# Designing a nanobody against a Sphingomonas histidine kinase

A phenylalanine lies among arginines and glutamates on a stretch of strands in the target, a histidine kinase from Sphingomonas. The sequence used here may cover just one domain of the protein.

Target sequence: MIRQDSIECPCVEAVYAKELSHRAANALQQAIAAVHLSKRGAVDLDDVMVRLHATAALHHVLRRSSGGLVNAADEINDVCAASVAAAGAGDNVTIAVDLDAVLADRAVVRPVLMMVAELVSNAVRHAFPNNTGTVYLEMRHSGMTTFVVVEDDGVCGGWHRPGGQGGDIIDGLARSAGGRVVRSLTPGGSSRVEVILPSLAVAAASPVGHA

The binder is a nanobody of 126 residues.

Starting sequence: QVQLQESGGGLVMTGGSLRLSCAVSGRDLDGDFVAWFRQAPGKEREFVSGMYWLSSRKYSADSVKDRFTISRDKTKNTVYLQMNSLKPEDTAVYYCAAVETEDLPDLDDWKELFYWGQGTQVTVSS

In silico complex, binder last:
């Protein structure tokens, strides 16, 4: 833990906690608005309840304790499933997941979980208006670098919208974790977002054990 | 000095198969998109198949996607193109290429950003 007493230096944990709090506050405001609309008959209360449960589930997954060693792939799978449920995409969006198993400290994994939640939610919302699509989520560990990639299969116009908060959150979390974000189109014309991070893997118990 | 060296081209009958290889030296491919292009006489170079080095996702031109498969061997730093059910229209010089994923935008001049091999001739006779 680095101590910098004279100048506030936001660590990744602080950025994560701030963004989690913002997501919760926004969800509450949206829920309050939805309840008011339901009382006027403008939306179905059952739909409001479904959205509230999915939002609570996603928040619960993102809040999980920051201590201990975890398989990062399992944590990311949980966030991906919760994000799909919270987005309400139903059967119209297919999620294809391919994640290297990486033993990591949960505290190091948590900013990745928030980034995955944003990326998957954005991709699902992008595909949802068109009712069909596949979102690909991959994670690879190679050398001193971990790559996390989210790609959709070709609904036009970039799933990343101007003025959206998701893009800024992802860039901020990546920078705080010592990484960066690359946005591009694939040769097939689909949107691809690649998050490049220092390796998530804990150094295995001293490599001396296998030399 | 980055070098891409293709091999495996040759003459083959319609319906036959070939496997092209491309050994890459002088470059770490972890951040790259790798691809095969081809150029028939009098035509412009065209994309055949590609993949991000670290990804399982593969991309192919519609004309070949059921017949050609790109792959790679990370330990040999080598890209492959398995070509099945070859047709006379597949006759071309095949080029291996690599580029950083950051440099793979939708710009018209992206071909100038690739590192290219020398090419290997594939000829499919009827």
């Amino acid at each position: 833990m680095i101590r910098q007493d004279s100048i506030e230096c936001p660590c990744v944990e602080a950025v994560y906690a701030k963004e989690l709090s913002h997501r919760a506050a926004n969800a509450l405001q949206q829920a309050i608005a939805a309840v008011h609309l339901s009382k006027r008959g403008a939306v179905d209360l059952d739909d409001v309840m479904v959205r509230l449960h999915a939002t609570a589930a996603l928040h619960h997954v993102l809040r999980r304790s920051s201590g201990g060693l975890v398989n990062a792939a399992d944590e990311i799978n949980d966030v991906c499933a919760a994000s799909v449920a919270a987005a309400g995409a139903g059967d119209n969006v297919t999620i294809a997941v391919d994640l290297d198993a990486v033993l990591a400290d949960r505290a190091v994994v948590r900013p990745v979980l928030m980034m995955v939640a944003e990326l998957v939610s954005n991709a699902v919302r992008h595909a949802f208006p068109n009712n069909t699509g596949t979102v690909y989520l991959e994670m690879r560990h190679s050398g001193m670098t971990t790559f996390v990639v989210v790609e959709d299969d070709g609904v036009c116009g970039g799933w990343h919208r101007p003025g959206g908060q998701g893009g800024d959150i992802i860039d901020g979390l990546a920078r705080s974790a010592g990484g960066r974000v690359v946005r591009s189109l694939t040769p097939g014309g689909s949107s691809r977002v690649e998050v490049i991070l220092p390796s998530l893997a804990v150094a295995a118990a001293s490599p001396v054990g296998h030399a | 000095q980055v070098q891409l060296q293709e091999s495996g081209g040759g003459l083959v009958m319609t319906g036959g198969s070939l496997r092209l290889s491309c050994a890459v030296s002088g470059r770490d491919l972890d951040g790259d998109f790798v691809a095969w292009f081809r150029q028939a006489p009098g035509k412009e170079r065209e994309f055949v198949s590609g993949m991000y080095w670290l990804s399982s996702r593969k991309y192919s031109a519609d004309s070949v996607k059921d017949r050609f498969t790109i792959s790679r061997d990370k330990t040999k730093n080598t890209v492959y193109l398995q070509m099945n059910s070859l047709k006379p229209e597949d006759t071309a010089v095949y080029y291996c290429a690599a580029v950083e994923t950051e440099d793979l935008p939708d710009l018209d001049d992206w071909k100038e950003l690739f590192y290219w091999g020398q090419g290997t001739q594939v000829t499919v006779s009827s």

Numbering is sequential along each chain and follows no antibody scheme. Every structure and outcome here is computed, and none is confirmed by experiment.

At the start, the binder's CDR2 loop lies across the strands, meeting target E138, R140, F147, E151 and R192. CDR1 reaches target S142 and P187, while CDR3 pairs with target R180. Each design is made from the best so far, called the incumbent, and compared with it.

## CDR2 and its flanking contacts

Would Y59G tighten or loosen the binder's grip on the target?

Result: Loosen it greatly, by prediction. Binder Y59, in CDR2, hydrogen-bonds to target E151 and rests against E151 and T186. Glycine has no side chain to do either job, which probably explains why no reliable pose emerges. The starting design remains the incumbent.

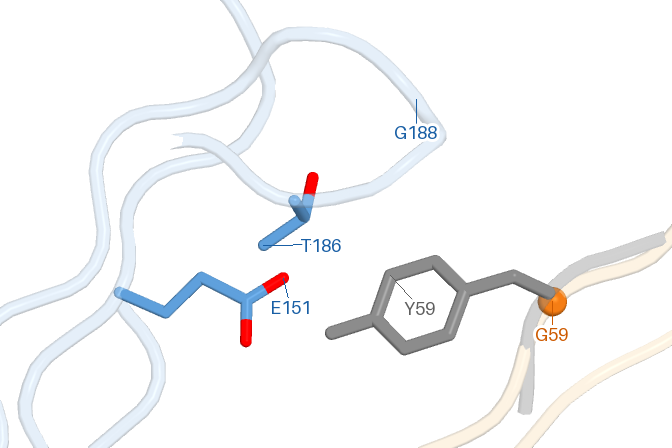
Y59G laid onto the earlier pose, with the old side chain in gray, the new residue in orange, and target E151, T186 and G188 in blue. Each close-up shows one of several predicted models, with close polar atoms joined by dashes; the text follows the consensus of the predictions, so the two can differ.

If we make Y59I, do we lose affinity?

Result: Yes, predicted affinity falls sharply. Isoleucine offers hydrophobic bulk, yet the binder's placement is again uncertain. A branched aliphatic side chain apparently cannot replace the flat ring and the hydroxyl that reaches target E151.

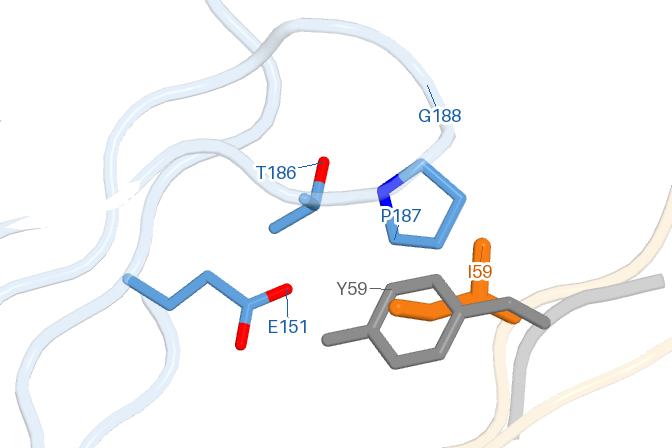
Y59I beside target E151, T186, P187 and G188.

What would you expect F33I, R57L and E102L together to do to the strength of binding?

Result: Weaken it greatly, the prediction says. In the incumbent, F33 in CDR1 leans on target P187. Binder R57 in CDR2 forms a salt bridge with target E151 and touches Y136, while binder E102 in CDR3 pairs with target R180 and touches V182. The substitutions remove a ring and both charges, leaving no dependable pose, and this design cannot tell us which loss matters most.

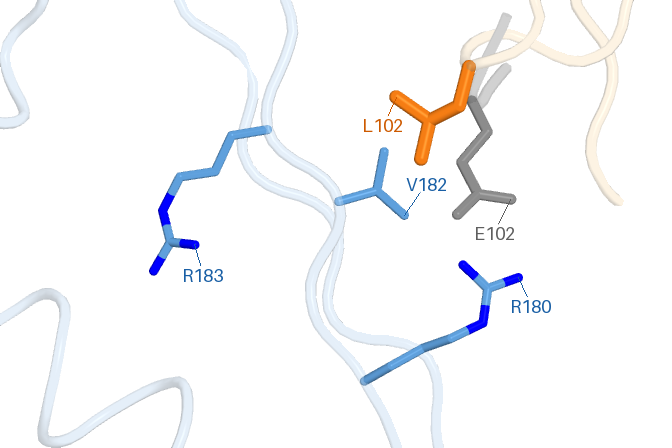
E102L laid onto the earlier pose, near target R180, V182 and R183.

L54S: keep or toss, as far as binding goes?

Result: Toss; predicted binding worsens. Binder L54 in CDR2 nestles against target R140, S142 and F147, with a backbone hydrogen bond to R140. Serine could in principle preserve a backbone bond, so the missing hydrophobic bulk is the likelier cause, though the new pose is too uncertain to check.

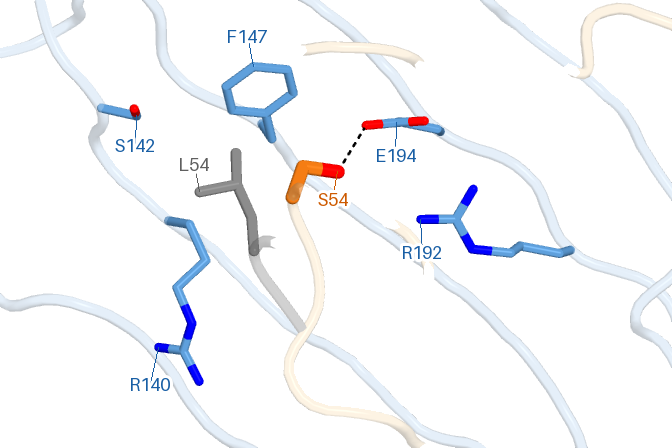
L54S among target R140, S142, F147, R192 and E194.

## The CDR1 loop

Would F33E tighten or loosen the hold on the target?

Result: Loosen it a great deal, as modelled. Binder F33 lies against target P187, and aromatic rings make good partners for proline. Glutamate puts a charge at that nonpolar contact, a plausible reason why the binder finds no convincing placement.

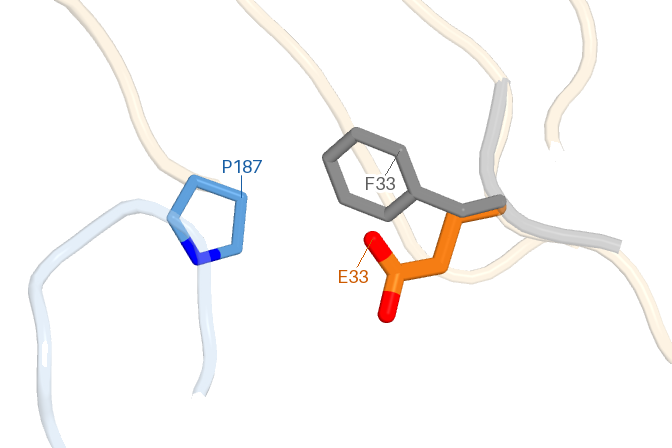
F33E laid onto the earlier pose, next to target P187.

If we make G31F, do we lose affinity?

Result: No, predicted affinity rises. Binder G31 has no lasting contact with the target, whereas the new phenylalanine settles against target F147 and I196. Covering these hydrophobic side chains probably supplies the gain, and binder R57 also comes to rest against target E151. The G31F design becomes the incumbent.

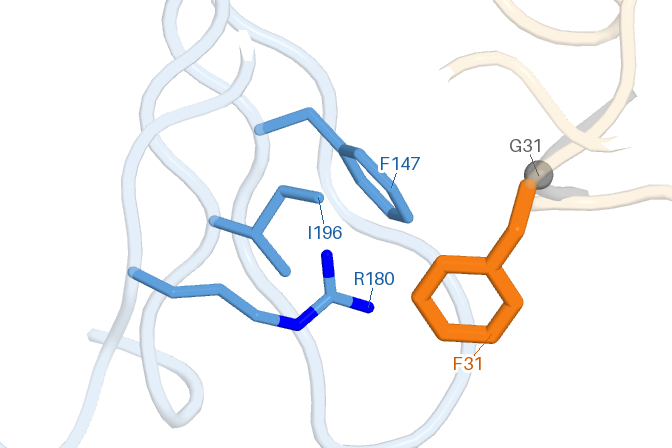
G31F with target F147, R180 and I196.

What would you expect D30Y to do to binding, if anything?

Result: Weaken it severely, by prediction. Binder D30 hydrogen-bonds to target S142, while tyrosine loses that bond and only grazes target S142 and F147. A ring helps at the neighboring position, but this one seems to need a short hydrogen-bond acceptor.

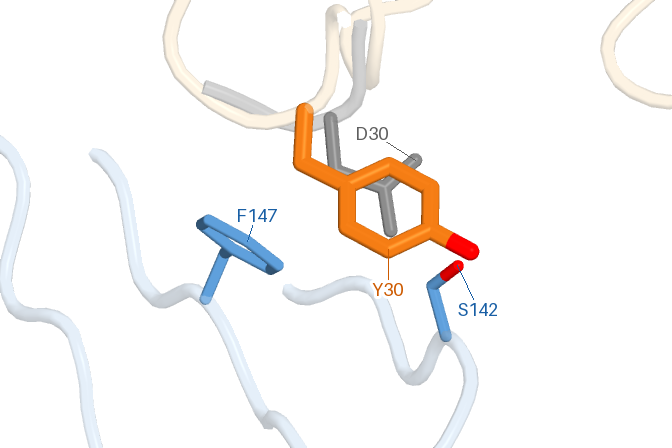
D30Y beside target S142 and F147.

F33I on its own: keep or toss?

Result: Toss; computed binding is far worse. Without the ring against target P187, no trustworthy pose appears. Since isoleucine and glutamate both fare badly, aromatic shape seems to matter beyond hydrophobicity alone. This substitution may also have been enough to sink the earlier design that included it.

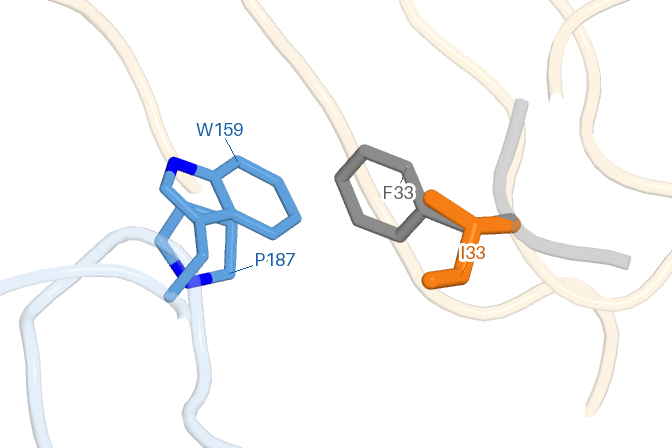
F33I laid onto the earlier pose, with target W159 and P187.

## Polar side chains across the loops

Would D108N tighten or loosen the grip?

Result: Likely neither, as the prediction is about the same. At this CDR3 position, neither aspartate nor asparagine holds a steady contact, so the charge appears dispensable. Elsewhere, binder F31 trades target I196 for T145, and binder E102 packs against target R180. The incumbent stays, with D108.

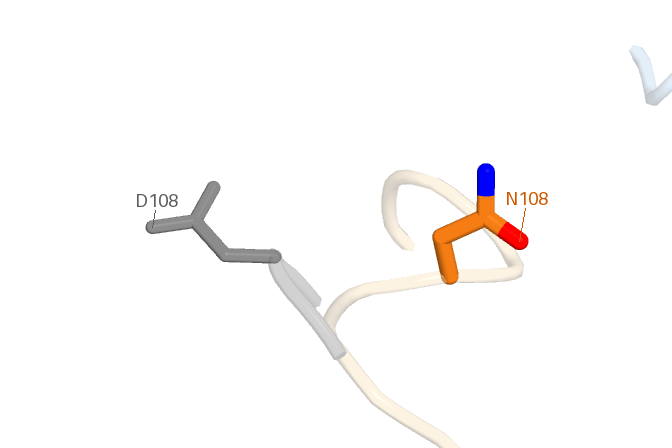
D108N with the old binder laid onto the new pose and no target residue near enough to draw.

If we make Y59F, do we lose affinity?

Result: Yes, modelled affinity falls. In the incumbent, Y59 hydrogen-bonds to target E151 and lies against T186 and P187. With only the hydroxyl removed, the binder takes a different pose, in which its F59 meets target A42, V43, D44 and D47. The bond to E151 probably helps hold the binder at its original site.

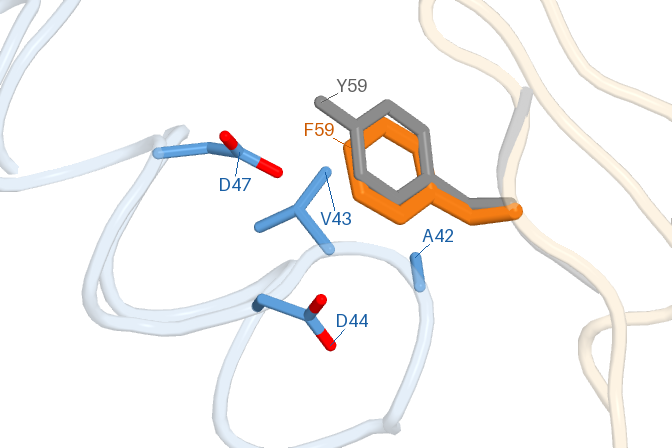
Y59F with the old binder laid onto the new pose, near target A42, V43, D44 and D47.

What should D30E, S55P and T101K together do to the strength of binding?

Result: Weaken it, according to the prediction. Binder E30 touches target F147 but lacks aspartate's hydrogen bond to S142. In CDR2, P55 exchanges serine's hydrogen bond to target E138 for packing against E138, R140, F147 and V149. Its neighbors lose bonds too: L54 its backbone bond to target R140, and S56 a hydrogen bond to target E138. In CDR3, K101 gains a salt bridge with target E194, which threonine only brushes. The lost hydrogen bonds may outweigh the new contacts, but no single substitution can be blamed.

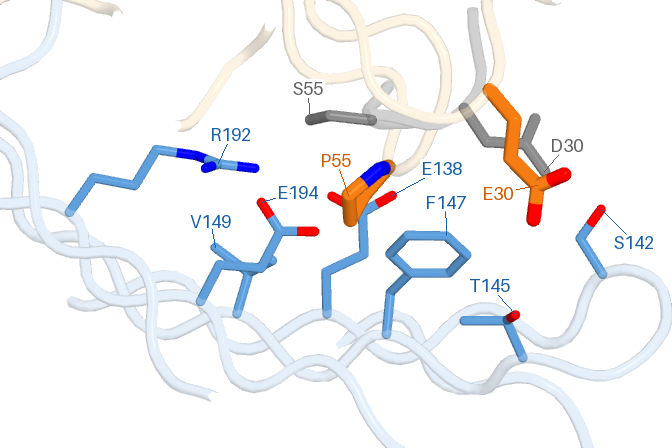
S55P and D30E with target residues including E138, S142, F147 and V149.

Y52S: keep or toss, for binding?

Result: Toss; predicted binding drops steeply. Binder Y52 in CDR2 lies against target R192, a favorable pairing of aromatic ring and arginine. With serine the binder adopts another pose, and the residue merely skims target G88. The ring therefore looks like an anchor for the original placement.

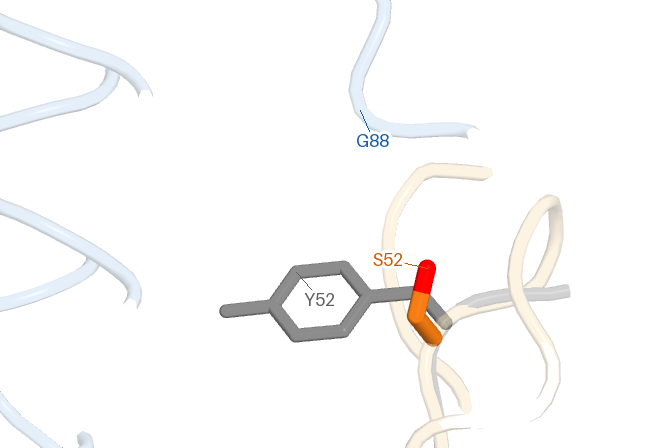
Y52S with the old binder laid onto the new pose, near target G88.

## The CDR3 loop

Would T101R, L104I and P105T together tighten or loosen the grip?

Result: Tighten it, by prediction. Where binder T101 scarcely reaches target V182 and E194, arginine lies along F147 and E194 and forms a salt bridge with the latter, despite the nearby positive charge of target R192. Binder I104 makes a backbone-to-backbone hydrogen bond with target L185, where leucine has no stable contact. Binder T105 gives up proline's contact with target S184 and just brushes L185. The new salt bridge and backbone bond are plausible sources of the gain, but the credit belongs to the set, and all three substitutions enter the incumbent.

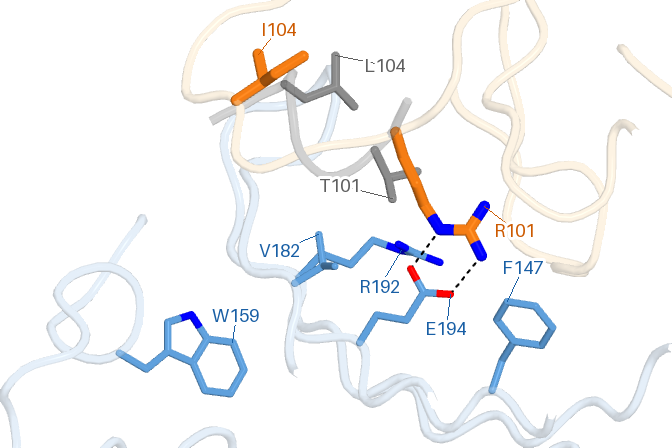
T101R and L104I with target F147, W159, V182, R192 and E194.

If we make L113F, do we lose affinity?

Result: No, we gain predicted affinity. Neither side chain has a steady contact with the target, so direct contacts do not explain this. The pose shifts: binder Y52 gains a hydrogen bond to target R192, and binder T105 pairs its backbone with that of target L185. Binder F31 moves from target I196 to T145, while binder F33 and R57 stop packing against target P187 and E151, respectively. An indirect effect on how CDR3 sits is possible. L113F joins the incumbent.

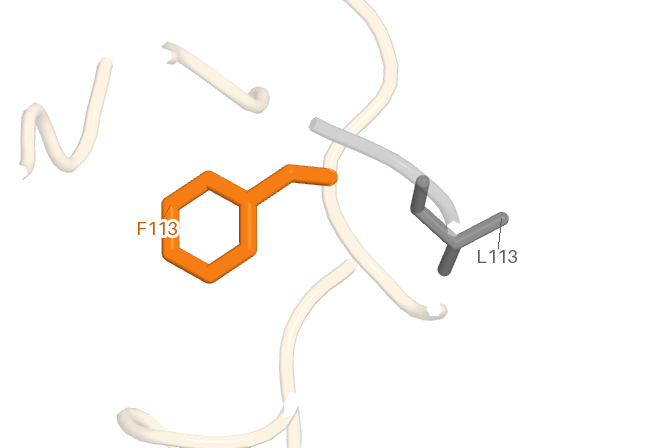
L113F, with no target residue close enough to draw.

What would you expect D108A to do to binding, if anything?

Result: Probably nothing, as predicted binding hardly changes. Binder D108 now touches target P187, and alanine does the same. As with asparagine earlier, the carboxylate seems to contribute little. The incumbent keeps D108.

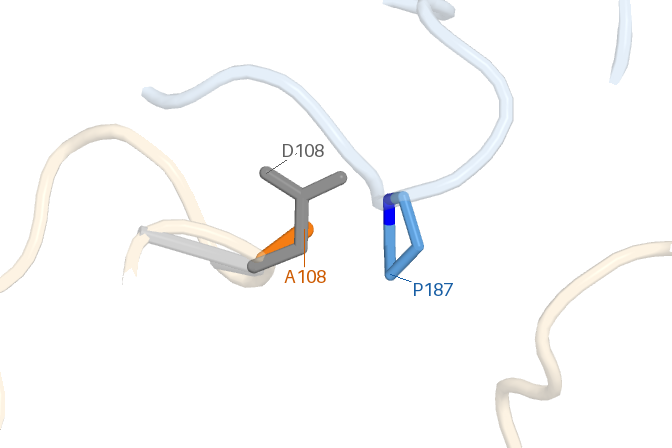
D108A next to target P187.

## Around target F147

R101Q: keep or toss?

Result: Toss; modelled binding becomes much worse. Glutamine still hydrogen-bonds to target E194, but gives up the salt bridge and the packing against target F147. Binder S56 also loses its backbone hydrogen bond to target E138. In this incumbent, arginine's combination of charge and reach appears important.

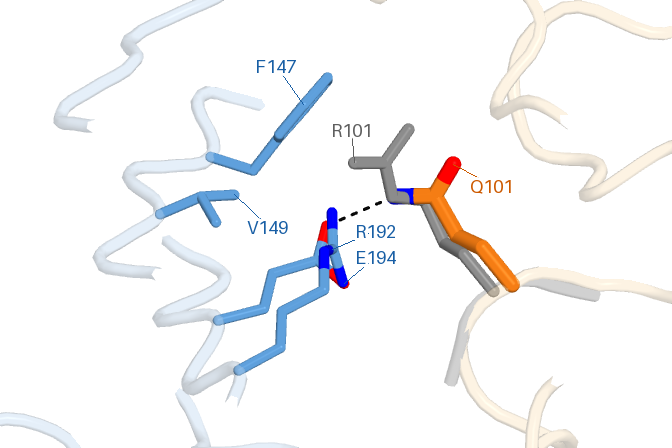
R101Q among target F147, V149, R192 and E194.

Would F31L tighten or loosen the hold on the target?

Result: Loosen it greatly, in the prediction. Binder F31 in CDR1 now sits against target S142, T145 and F147. Leucine keeps no steady contact there, and binder L54 stops packing against target R140. Since glycine also fails to engage this patch, the broad ring is probably what bridges the gap. The incumbent keeps F31.

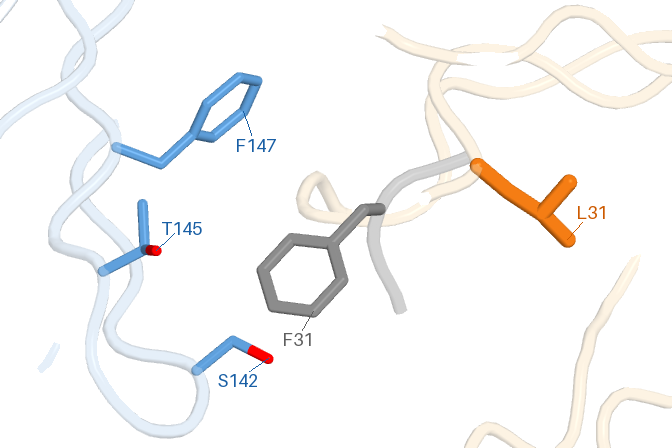
F31L beside target S142, T145 and F147.

## The whole interface

The best design overall carries G31F, T101R, L104I, P105T and L113F. Its predicted binding is far better than that of the starting design, and its interface is modelled with confidence.

Final sequence: QVQLQESGGGLVMTGGSLRLSCAVSGRDLDFDFVAWFRQAPGKEREFVSGMYWLSSRKYSADSVKDRFTISRDKTKNTVYLQMNSLKPEDTAVYYCAAVEREDITDLDDWKEFFYWGQGTQVTVSS

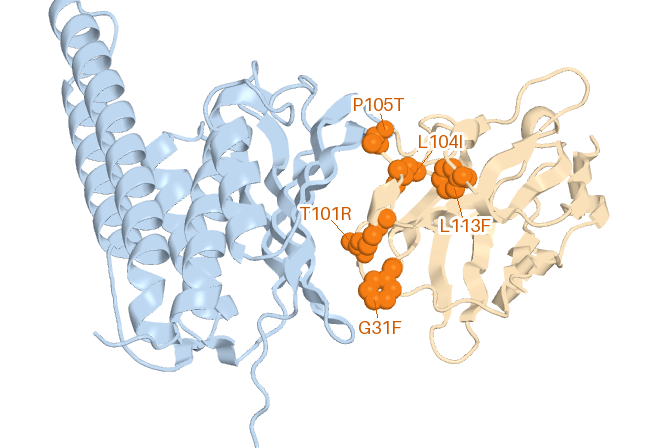
The final complex, with the target in pale blue, the binder in pale orange and the side chains that differ from the start as orange spheres.

What does this target want from a binder? The predictions favor aromatic side chains at specific places: phenylalanine at binder position 31 against target F147, tyrosine at 52 against target R192, and tyrosine at 59 with its hydroxyl on target E151. They also favor phenylalanine at 33, though it is tested only before the shift that removes its contact with target P187.

Around these rings, the favored binder has a short acceptor, D30, for target S142, a hydrophobic L54 against target R140, and small polar S55 and S56 at target E138. Its charges complement the target's, with binder R101 meeting E194, binder R57 meeting E151 and binder E102 meeting R180, although the last two are never tested alone. In CDR3, T105 and L107 pair their backbones with target L185, and framework F47 helps cover target P187. Binder F113 seems to help indirectly, while position 108 tolerates asparagine or alanine.

The predictions disfavor replacing the interface rings with small, aliphatic or charged side chains, removing the hydroxyl of binder Y59, shrinking L54 to serine, putting a bulky ring at position 30, or trading R101 for a neutral amide.